Interviewer: How does an antibody grip a site where acidic and basic side chains sit beside exposed backbone and a tryptophan? The target is the PB1 domain of Arabidopsis CBSCBSPB1.

Target: ANTFSFKIEDKKHRKHRFISDTRSLTEVITAIIQRVGDDIDPDNFPQILYEDEDHDKVLLASDSDLQAAIEHAKSIGWKSLRLHLDDS

Starting antibody Fv: VH: QVQLVQSGAEVKKPGASVKVSCKASGYTFTEYNMHWVRQAPGQGLEWMGYIKPSNGGTKYAQNFQDRVTMTRDTSISTAYMELSRLRSDDTAVYYCARGLKAYYPGKFMDYWGQGTTVTVSS VL: DIVMSQSPSSLSASVGDRVTITCKSSQSLYLDQREEDSLAWYQQKPGKSPKLLIYWATNRASGVPDRFSGSGSGTDFTLTISSLQPEDFATYYCQQGYYGSTFGQGTKLEIK

Co-folded model of the target and the binder:
């Protein structure tokens, strides 16, 4: 299947879990807006980052970035990808 | 058979540097992280960092961040750890250890080298 | 930054005894992306390199006898030797792999 599980934390530290297509960053962004859109400035949309195995935040800028991140996560036995918003 | 063979014992003066080698055999060198761990006499194990041999990427323990350099030469399946500005409390046995590939990302160490004794004294 | 505390620091036991060694971390080692605790146990005999016993808290490494088992979660972990053998005389270390890596101070097991 071409789906994977994602988690994102809102500014009130509540966790939101969703499943989305692994090939479409646009679908991931849509799901993020649906869950934490209240935290997002509509005039200044934040960058999407994922947390890697060293807890570094790595940019997701394209569909291929998303696919590479998910393939890496699968290779290290992860069942979900933790996402962050960079609002700087 | 997986084997990690380290370079021989070293005696150094304070302020000098040491570079320990770790030659790997019996597996695909680039597929496993290589860790470095030291053990001072009568003390426990202290993690220093690791290198990803495929791309040379490293992560260092904070206490060593400004003094350690980990490198590798994939053509001879060898990892290196260099520790600079040596002090007497750097006297220890230094181990290389392969990260376990099962349940990647290989944070646990399944095969260890024999250890290299580094003595720092005036 | 994650502190690993082992208990006891040393113990003596007889062949055939059930032995438990505990390890407590200063923060949870549960990695939610993997749904497992990032903790390992090692055995080290005098003059020898460490040997991996248990990884991801409960999985026995290849070639490790069934008498060794790992349990626990979050911040509290236990290594159990169900029937102590003479070759089990060693120092045992726990290790967290959650953030960087940190070893516990070790538990020395002496056989009576």
């Amino acid at each position: 299947a071409n789906t994977f599980s994602f988690k994102i934390e809102d500014k009130k530290h509540r966790k939101h879990r969703f499943i989305s297509d692994t090939r479409s960053l646009t679908e991931v962004i849509t799901a993020i807006i649906q869950r934490v859109g209240d935290d997002i400035d509509p005039d200044n949309f934040p960058q999407i980052l994922y947390e890697d195995e060293d807890h570094d935040k790595v940019l997701l800028a394209s569909d291929s970035d998303l696919q590479a991140a998910i393939e890496h996560a699968k290779s290290i036995g992860w069942k979900s990808l933790r996402l962050h918003l960079d609002d700087s | 058979q997986v084997q990690l063979v380290q370079s021989g014992a070293e005696v150094k003066k304070p302020g000098a540097s040491v570079k320990v080698s770790c030659k790997a055999s019996g597996y695909t060198f680039t597929e496993y992280n290589m860790h470095w761990v030291r053990q001072a006499p009568g003390q426990g194990l202290e993690w220093m960092g690791y290198i990803k041999p495929s791309n040379g990427g490293t992560k260092y323990a904070q206490n060593f961040q400004d003094r350690v350099t980990m490198t590798r030469d994939t053509s001879i399946s060898t990892a290196y750890m260099e520790l600079s500005r040596l002090r007497s409390d750097d006297t220890a046995v230094y181990y290389c250890a392969r990260g376990l590939k099962a349940y990647y990302p290989g944070k646990f160490m399944d095969y260890w080298g024999q250890g290299t004794t580094v003595t720092v004294s005036s | 930054d994650i502190v690993m505390s082992q208990s006891p620091s040393s113990l003596s036991a007889s062949v055939g005894d059930r032995v438990t060694i505990t390890c407590k971390s200063s923060q949870s080692l549960y990695l939610d992306q993997r749904e497992e605790d990032s903790l390992a146990w090692y055995q080290q005999k005098p003059g020898k390199s460490p040997k991996l016993l248990i990884y991801w808290a409960t999985n026995r490494a290849s070639g490790v006898p069934d008498r060794f088992s790992g349990s626990g979660s979050g911040t509290d972990f236990t290594l159990t030797i169900s029937s102590l053998q003479p070759e089990d005389f060693a120092t045992y270390y726990c290790q967290q792999g959650y953030y960087g890596s940190t070893f516990g101070q070790g538990t020395k097991l002496e056989i009576k």

Designer: It must match charge, hydrogen bonding and shape together. All structures and outcomes here are computed, not measured. Numbering is sequential along each chain.

Interviewer: What does heavy-chain Y50K+Y104S with light-chain Q33Y do?

Designer: Heavy-chain Tyr50 hydrogen-bonds to target Asp54, while Tyr104 has no stable contact. Light-chain Gln33 rests against target Trp78 and Arg82 and pairs backbones with Lys79 and Ser80. The predicted effect is strongly negative. No reliable pose emerges, so the cause stays open.

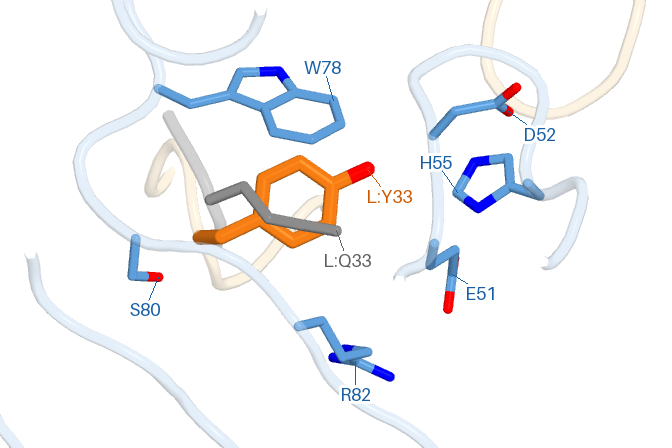
Light-chain Q33Y near target Trp78, Ser80 and Arg82, with the old side chain gray, the new orange and the target blue. Dashes in these pictures mark polar contacts in a single prediction; the text goes by what most predictions agree on, which may be fewer bonds.

Interviewer: And heavy-chain K52H with light-chain R34E+Y99H?

Designer: Heavy-chain Lys52 forms a salt bridge with target Glu53. Light-chain Arg34 hydrogen-bonds to target Ile76's backbone, and Tyr99 lies against target His55. The modelled interaction gets much weaker, with no dependable pose. Removing positive charge near the target's acidic loop may contribute.

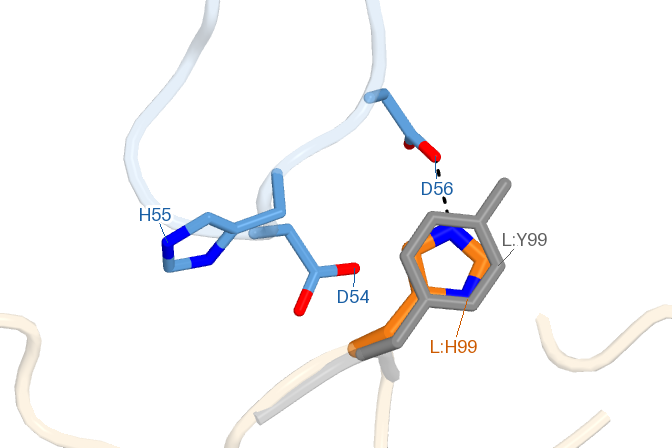
Light-chain Y99H near target Asp54, His55 and Asp56, with the parent overlaid on the new pose.

Interviewer: What about heavy-chain Y104M+P105W with light-chain R34W?

Designer: Heavy-chain Pro105 and light-chain Arg34 both meet target Ile76; heavy-chain Tyr104 lacks a steady partner. This is predicted to weaken binding greatly. The placement is uncertain, but two tryptophans might crowd that spot.

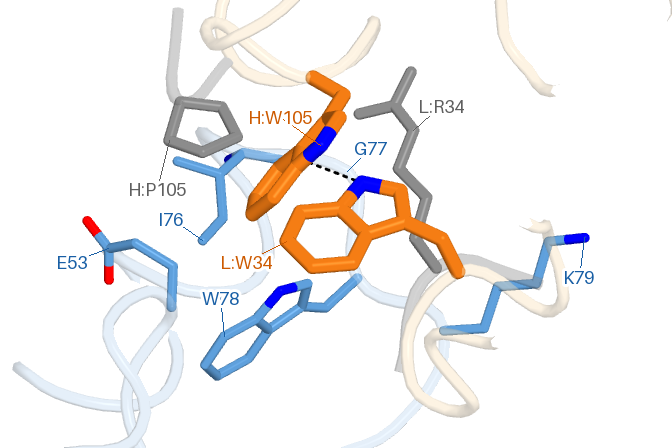
Light-chain R34W and heavy-chain P105W near target Ile76, Gly77 and Trp78.

Interviewer: Heavy-chain Y103G with light-chain L31D+A61E?

Designer: Heavy-chain Tyr103 grazes target Ile76, light-chain Leu31 grazes target His55 and Trp78, and light-chain Ala61 has no regular contact. The predicted effect is neutral, so the starting design remains the parent. Heavy-chain Lys59 gains a hydrogen bond to target Asp54's backbone, and heavy-chain Tyr104 reaches target Glu53 and Trp78, without net benefit.

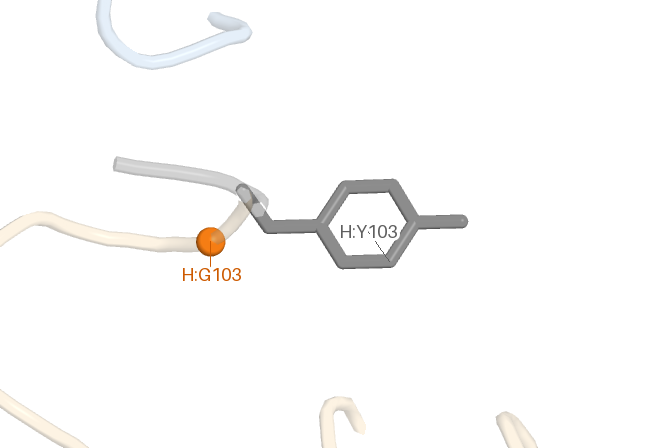
Heavy-chain Y103G, with no target residue near enough to draw.

Interviewer: How about heavy-chain Y103G+P105S with light-chain S38A?

Designer: Tyr103 brushes target Ile76 and Pro105 sits against it; light-chain Ser38 has no lasting contact. The modelled interaction gets stronger, and this variant becomes the parent. Heavy-chain Gly103 makes a backbone hydrogen bond with target Ser75, Ser105 only skims target Ile76, and light-chain Gln33 adds packing against target Ser80. Losing proline may let CDR-H3 settle against the helix, though that swap isn't isolated.

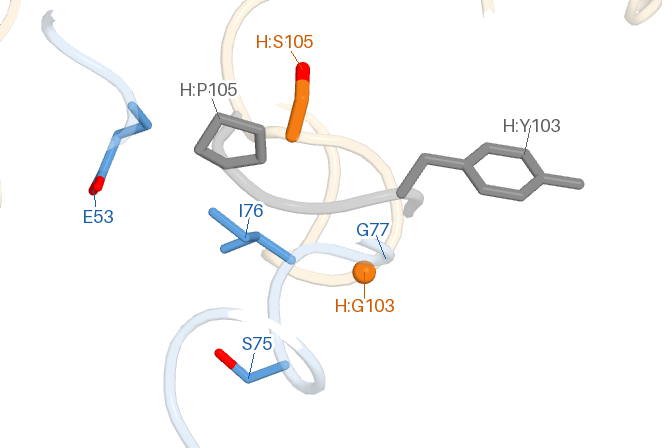
Heavy-chain Y103G+P105S near target Ser75, Ile76 and Gly77.

Interviewer: What happens with heavy-chain A102G+G103R+S105L?

Designer: Ala102 brushes target Ser75 and Ile76, Gly103 bonds to Ser75, and Ser105 skims Ile76. The predicted effect is sharply negative, leaving no trustworthy pose. The larger side chains may not fit together beside the helix.

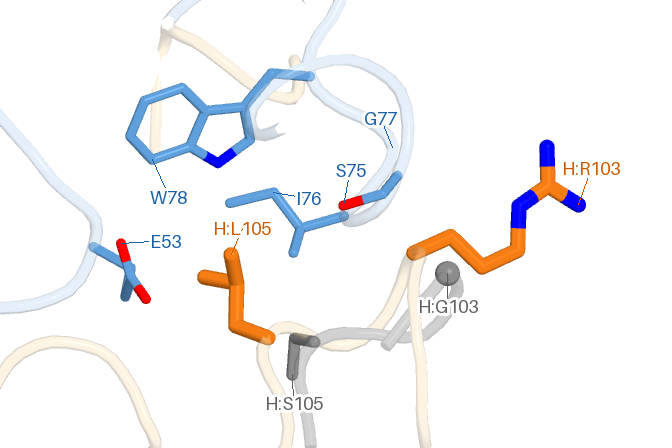
Heavy-chain G103R+S105L near target Ser75, Ile76 and Trp78.

Interviewer: And heavy-chain A102D+G103I with light-chain Q33N?

Designer: Ala102 and Gly103 meet the target helix, while Gln33 engages target Trp78, Lys79, Ser80 and Arg82. The modelled interaction gets far weaker. New contacts are unclear; disturbing both patches at once may be the cost.

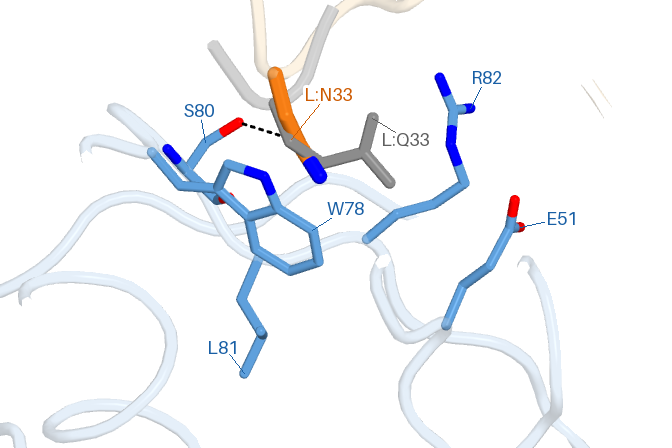
Light-chain Q33N near target Trp78, Ser80 and Arg82.

Interviewer: Heavy-chain G103Y with light-chain L31S+Y99K?

Designer: Gly103 bonds to target Ser75, Leu31 grazes target His55 and Trp78, and Tyr99 leans on His55. The predicted effect is probably negative. Heavy-chain Tyr103 keeps the backbone bond and adds target Gly77, and light-chain Lys99 still meets His55. Light-chain Ser31 loses touch, but the contacts offer no clear explanation.

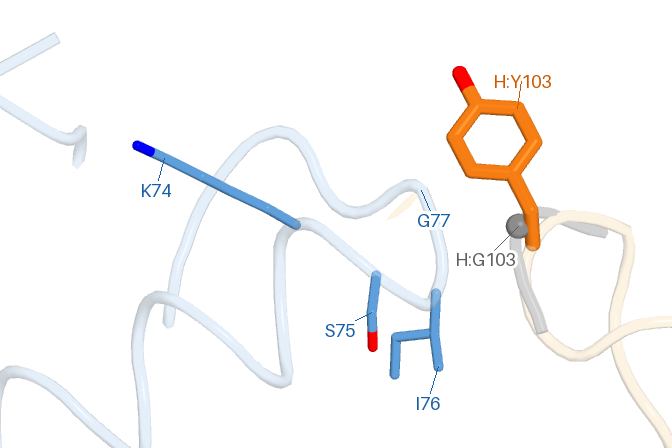
Heavy-chain G103Y near target Ser75, Ile76 and Gly77.

Interviewer: What of heavy-chain G57N+G103Y+K107H?

Designer: Gly57 has no steady partner, while Gly103 and Lys107 bond to the backbones of target Ser75 and Glu53, respectively. Predicted binding is about unchanged, and the parent stays. Tyr103 again keeps its bond, which therefore doesn't require glycine. Its packing against target Gly77 may offset losses: His107 merely brushes target Glu53 and Asp54, and heavy-chain Lys52 loses a salt bridge to Asp54.

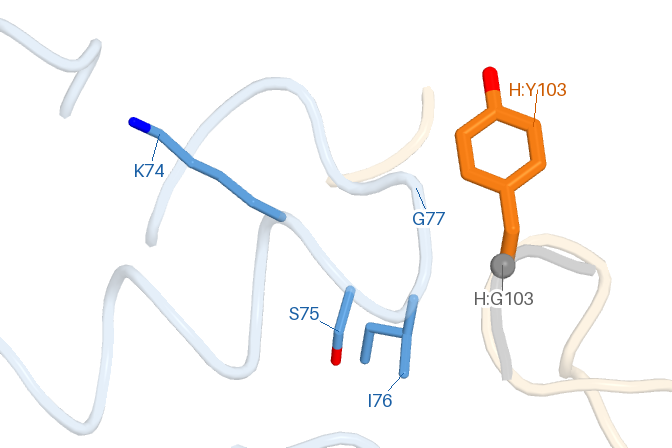
Heavy-chain G103Y beside target Lys74 through Gly77.

Interviewer: And heavy-chain G57N+G99N+Y104H?

Designer: None of these consistently touches the target. The swaps are predicted to strengthen binding and are carried forward. The new residues also lack steady contacts, but heavy-chain Ser105 gains a hydrogen bond to target Ile76's backbone as light-chain Arg34 loses its own. That suggests an indirect adjustment of CDR-H3.

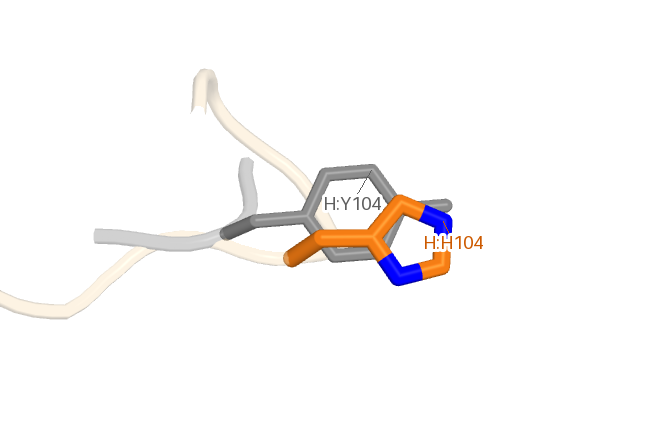
Heavy-chain Y104H, with no target residue within drawing range.

Interviewer: What about heavy-chain E31D+S54N with light-chain A61E?

Designer: Again, none has a stable target contact. The predicted effect is positive, making this the parent. The replacements gain no partners, and heavy-chain Lys59 stops resting against target Asp54, so contacts don't explain the gain.

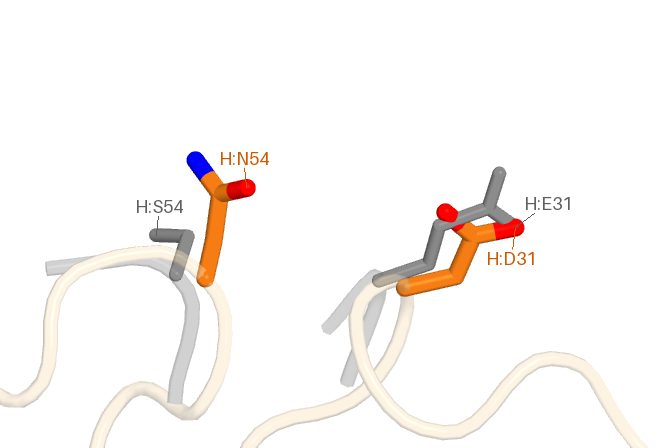
Heavy-chain E31D+S54N, with no target residue close enough to show.

Interviewer: Heavy-chain A102H+G103V with light-chain Q33F?

Designer: Ala102 skims the target helix, Gly103 bonds to its Ser75, and Gln33 pairs with target Lys79 and Ser80. This variant is predicted to weaken binding severely and has no settled pose. The swaps may disrupt both backbone pairings.

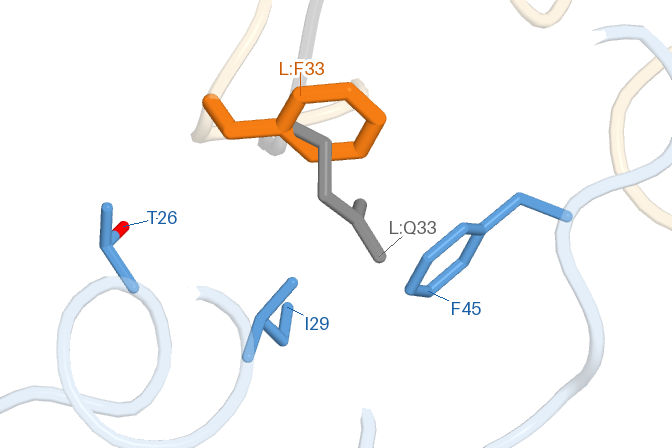
Light-chain Q33F near target Thr26, Ile29 and Phe45, with the parent overlaid on the new pose.

Interviewer: How does heavy-chain G103R+S105L with light-chain Q33N fare?

Designer: Gly103 and Gln33 make those same pairings, and Ser105 by now hydrogen-bonds to target Ile76 and Trp78. The modelled interaction gets much weaker, without a credible pose. Leucine lacks serine's hydroxyl and asparagine is shorter than glutamine; either could matter.

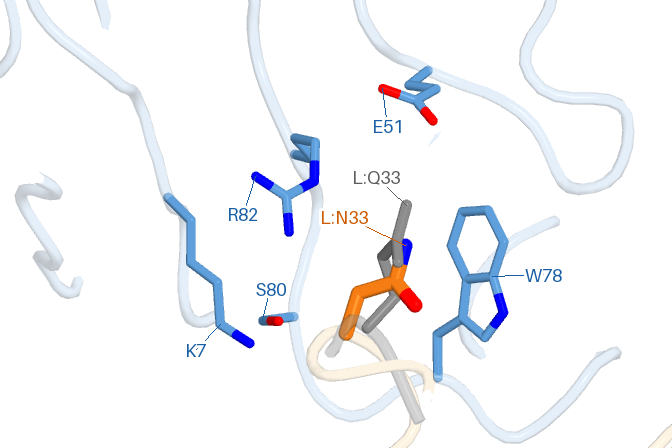
Light-chain Q33N near target Lys7, Trp78 and Arg82.

Interviewer: And heavy-chain G103V+S105F with light-chain Q33Y?

Designer: Gly103 holds target Ser75, Ser105 holds Ile76 and Trp78, and Gln33 lies along the target's Trp78 loop. The predicted effect is heavily negative. The pose is unresolved, though aromatic rings could obstruct such close backbone approaches.

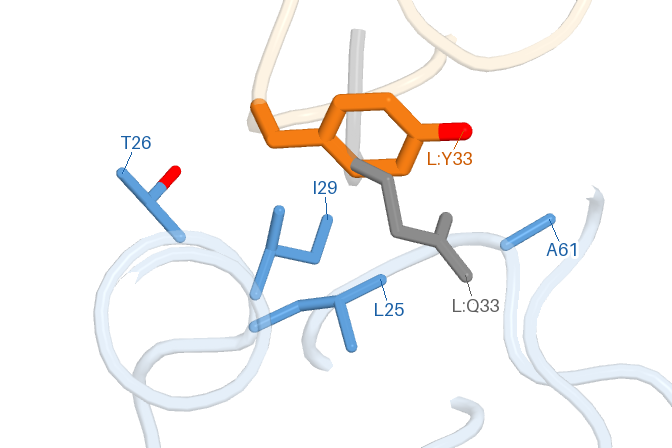
Light-chain Q33Y near target Leu25, Thr26 and Ile29, with the parent overlaid on the new pose.

Interviewer: Which design comes out best?

Designer: The one carrying heavy-chain E31D+S54N+G57N+G99N+Y103G+Y104H+P105S and light-chain S38A+A61E. Its modelled interaction is far stronger than the starting design's, with moderate confidence in the interface.

Its sequence: VH: QVQLVQSGAEVKKPGASVKVSCKASGYTFTDYNMHWVRQAPGQGLEWMGYIKPNNGNTKYAQNFQDRVTMTRDTSISTAYMELSRLRSDDTAVYYCARNLKAGHSGKFMDYWGQGTTVTVSS VL: DIVMSQSPSSLSASVGDRVTITCKSSQSLYLDQREEDALAWYQQKPGKSPKLLIYWATNRESGVPDRFSGSGSGTDFTLTISSLQPEDFATYYCQQGYYGSTFGQGTKLEIK

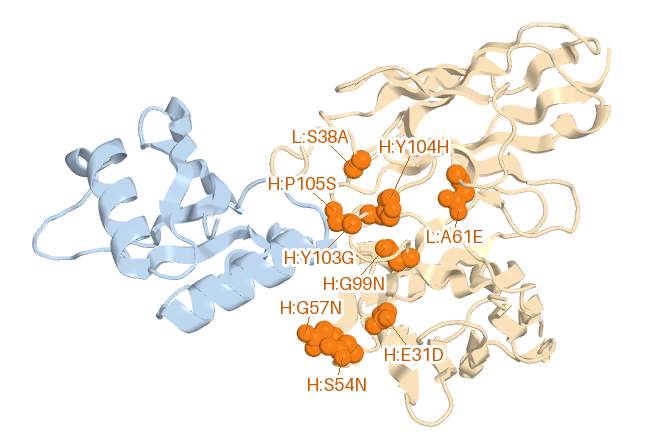
The final complex, with the target pale blue, the binder pale orange and changed side chains as orange spheres.

Interviewer: So what does this target want?

Designer: The predictions favor complementary charges around close backbone pairing. Heavy-chain Lys52 and Lys107 meet target Glu53 and Asp54, with heavy-chain Tyr50 also bonding to Asp54. Light-chain Asp32 pairs with target Lys7 and Arg82, and light-chain Glu35 with target Arg17 and Lys79. Light-chain Tyr98 and Tyr99 cover target His55.

They also favor glutamine at light-chain 33, a small hydrogen-bonding serine at heavy-chain 105, and glycine at heavy-chain 103, where tyrosine seems tolerated. They disfavor replacing that glutamine, adding bulk at 105, putting arginine, valine or isoleucine at 103, or removing heavy-chain Tyr50 or Lys52, although every such warning comes from combined swaps.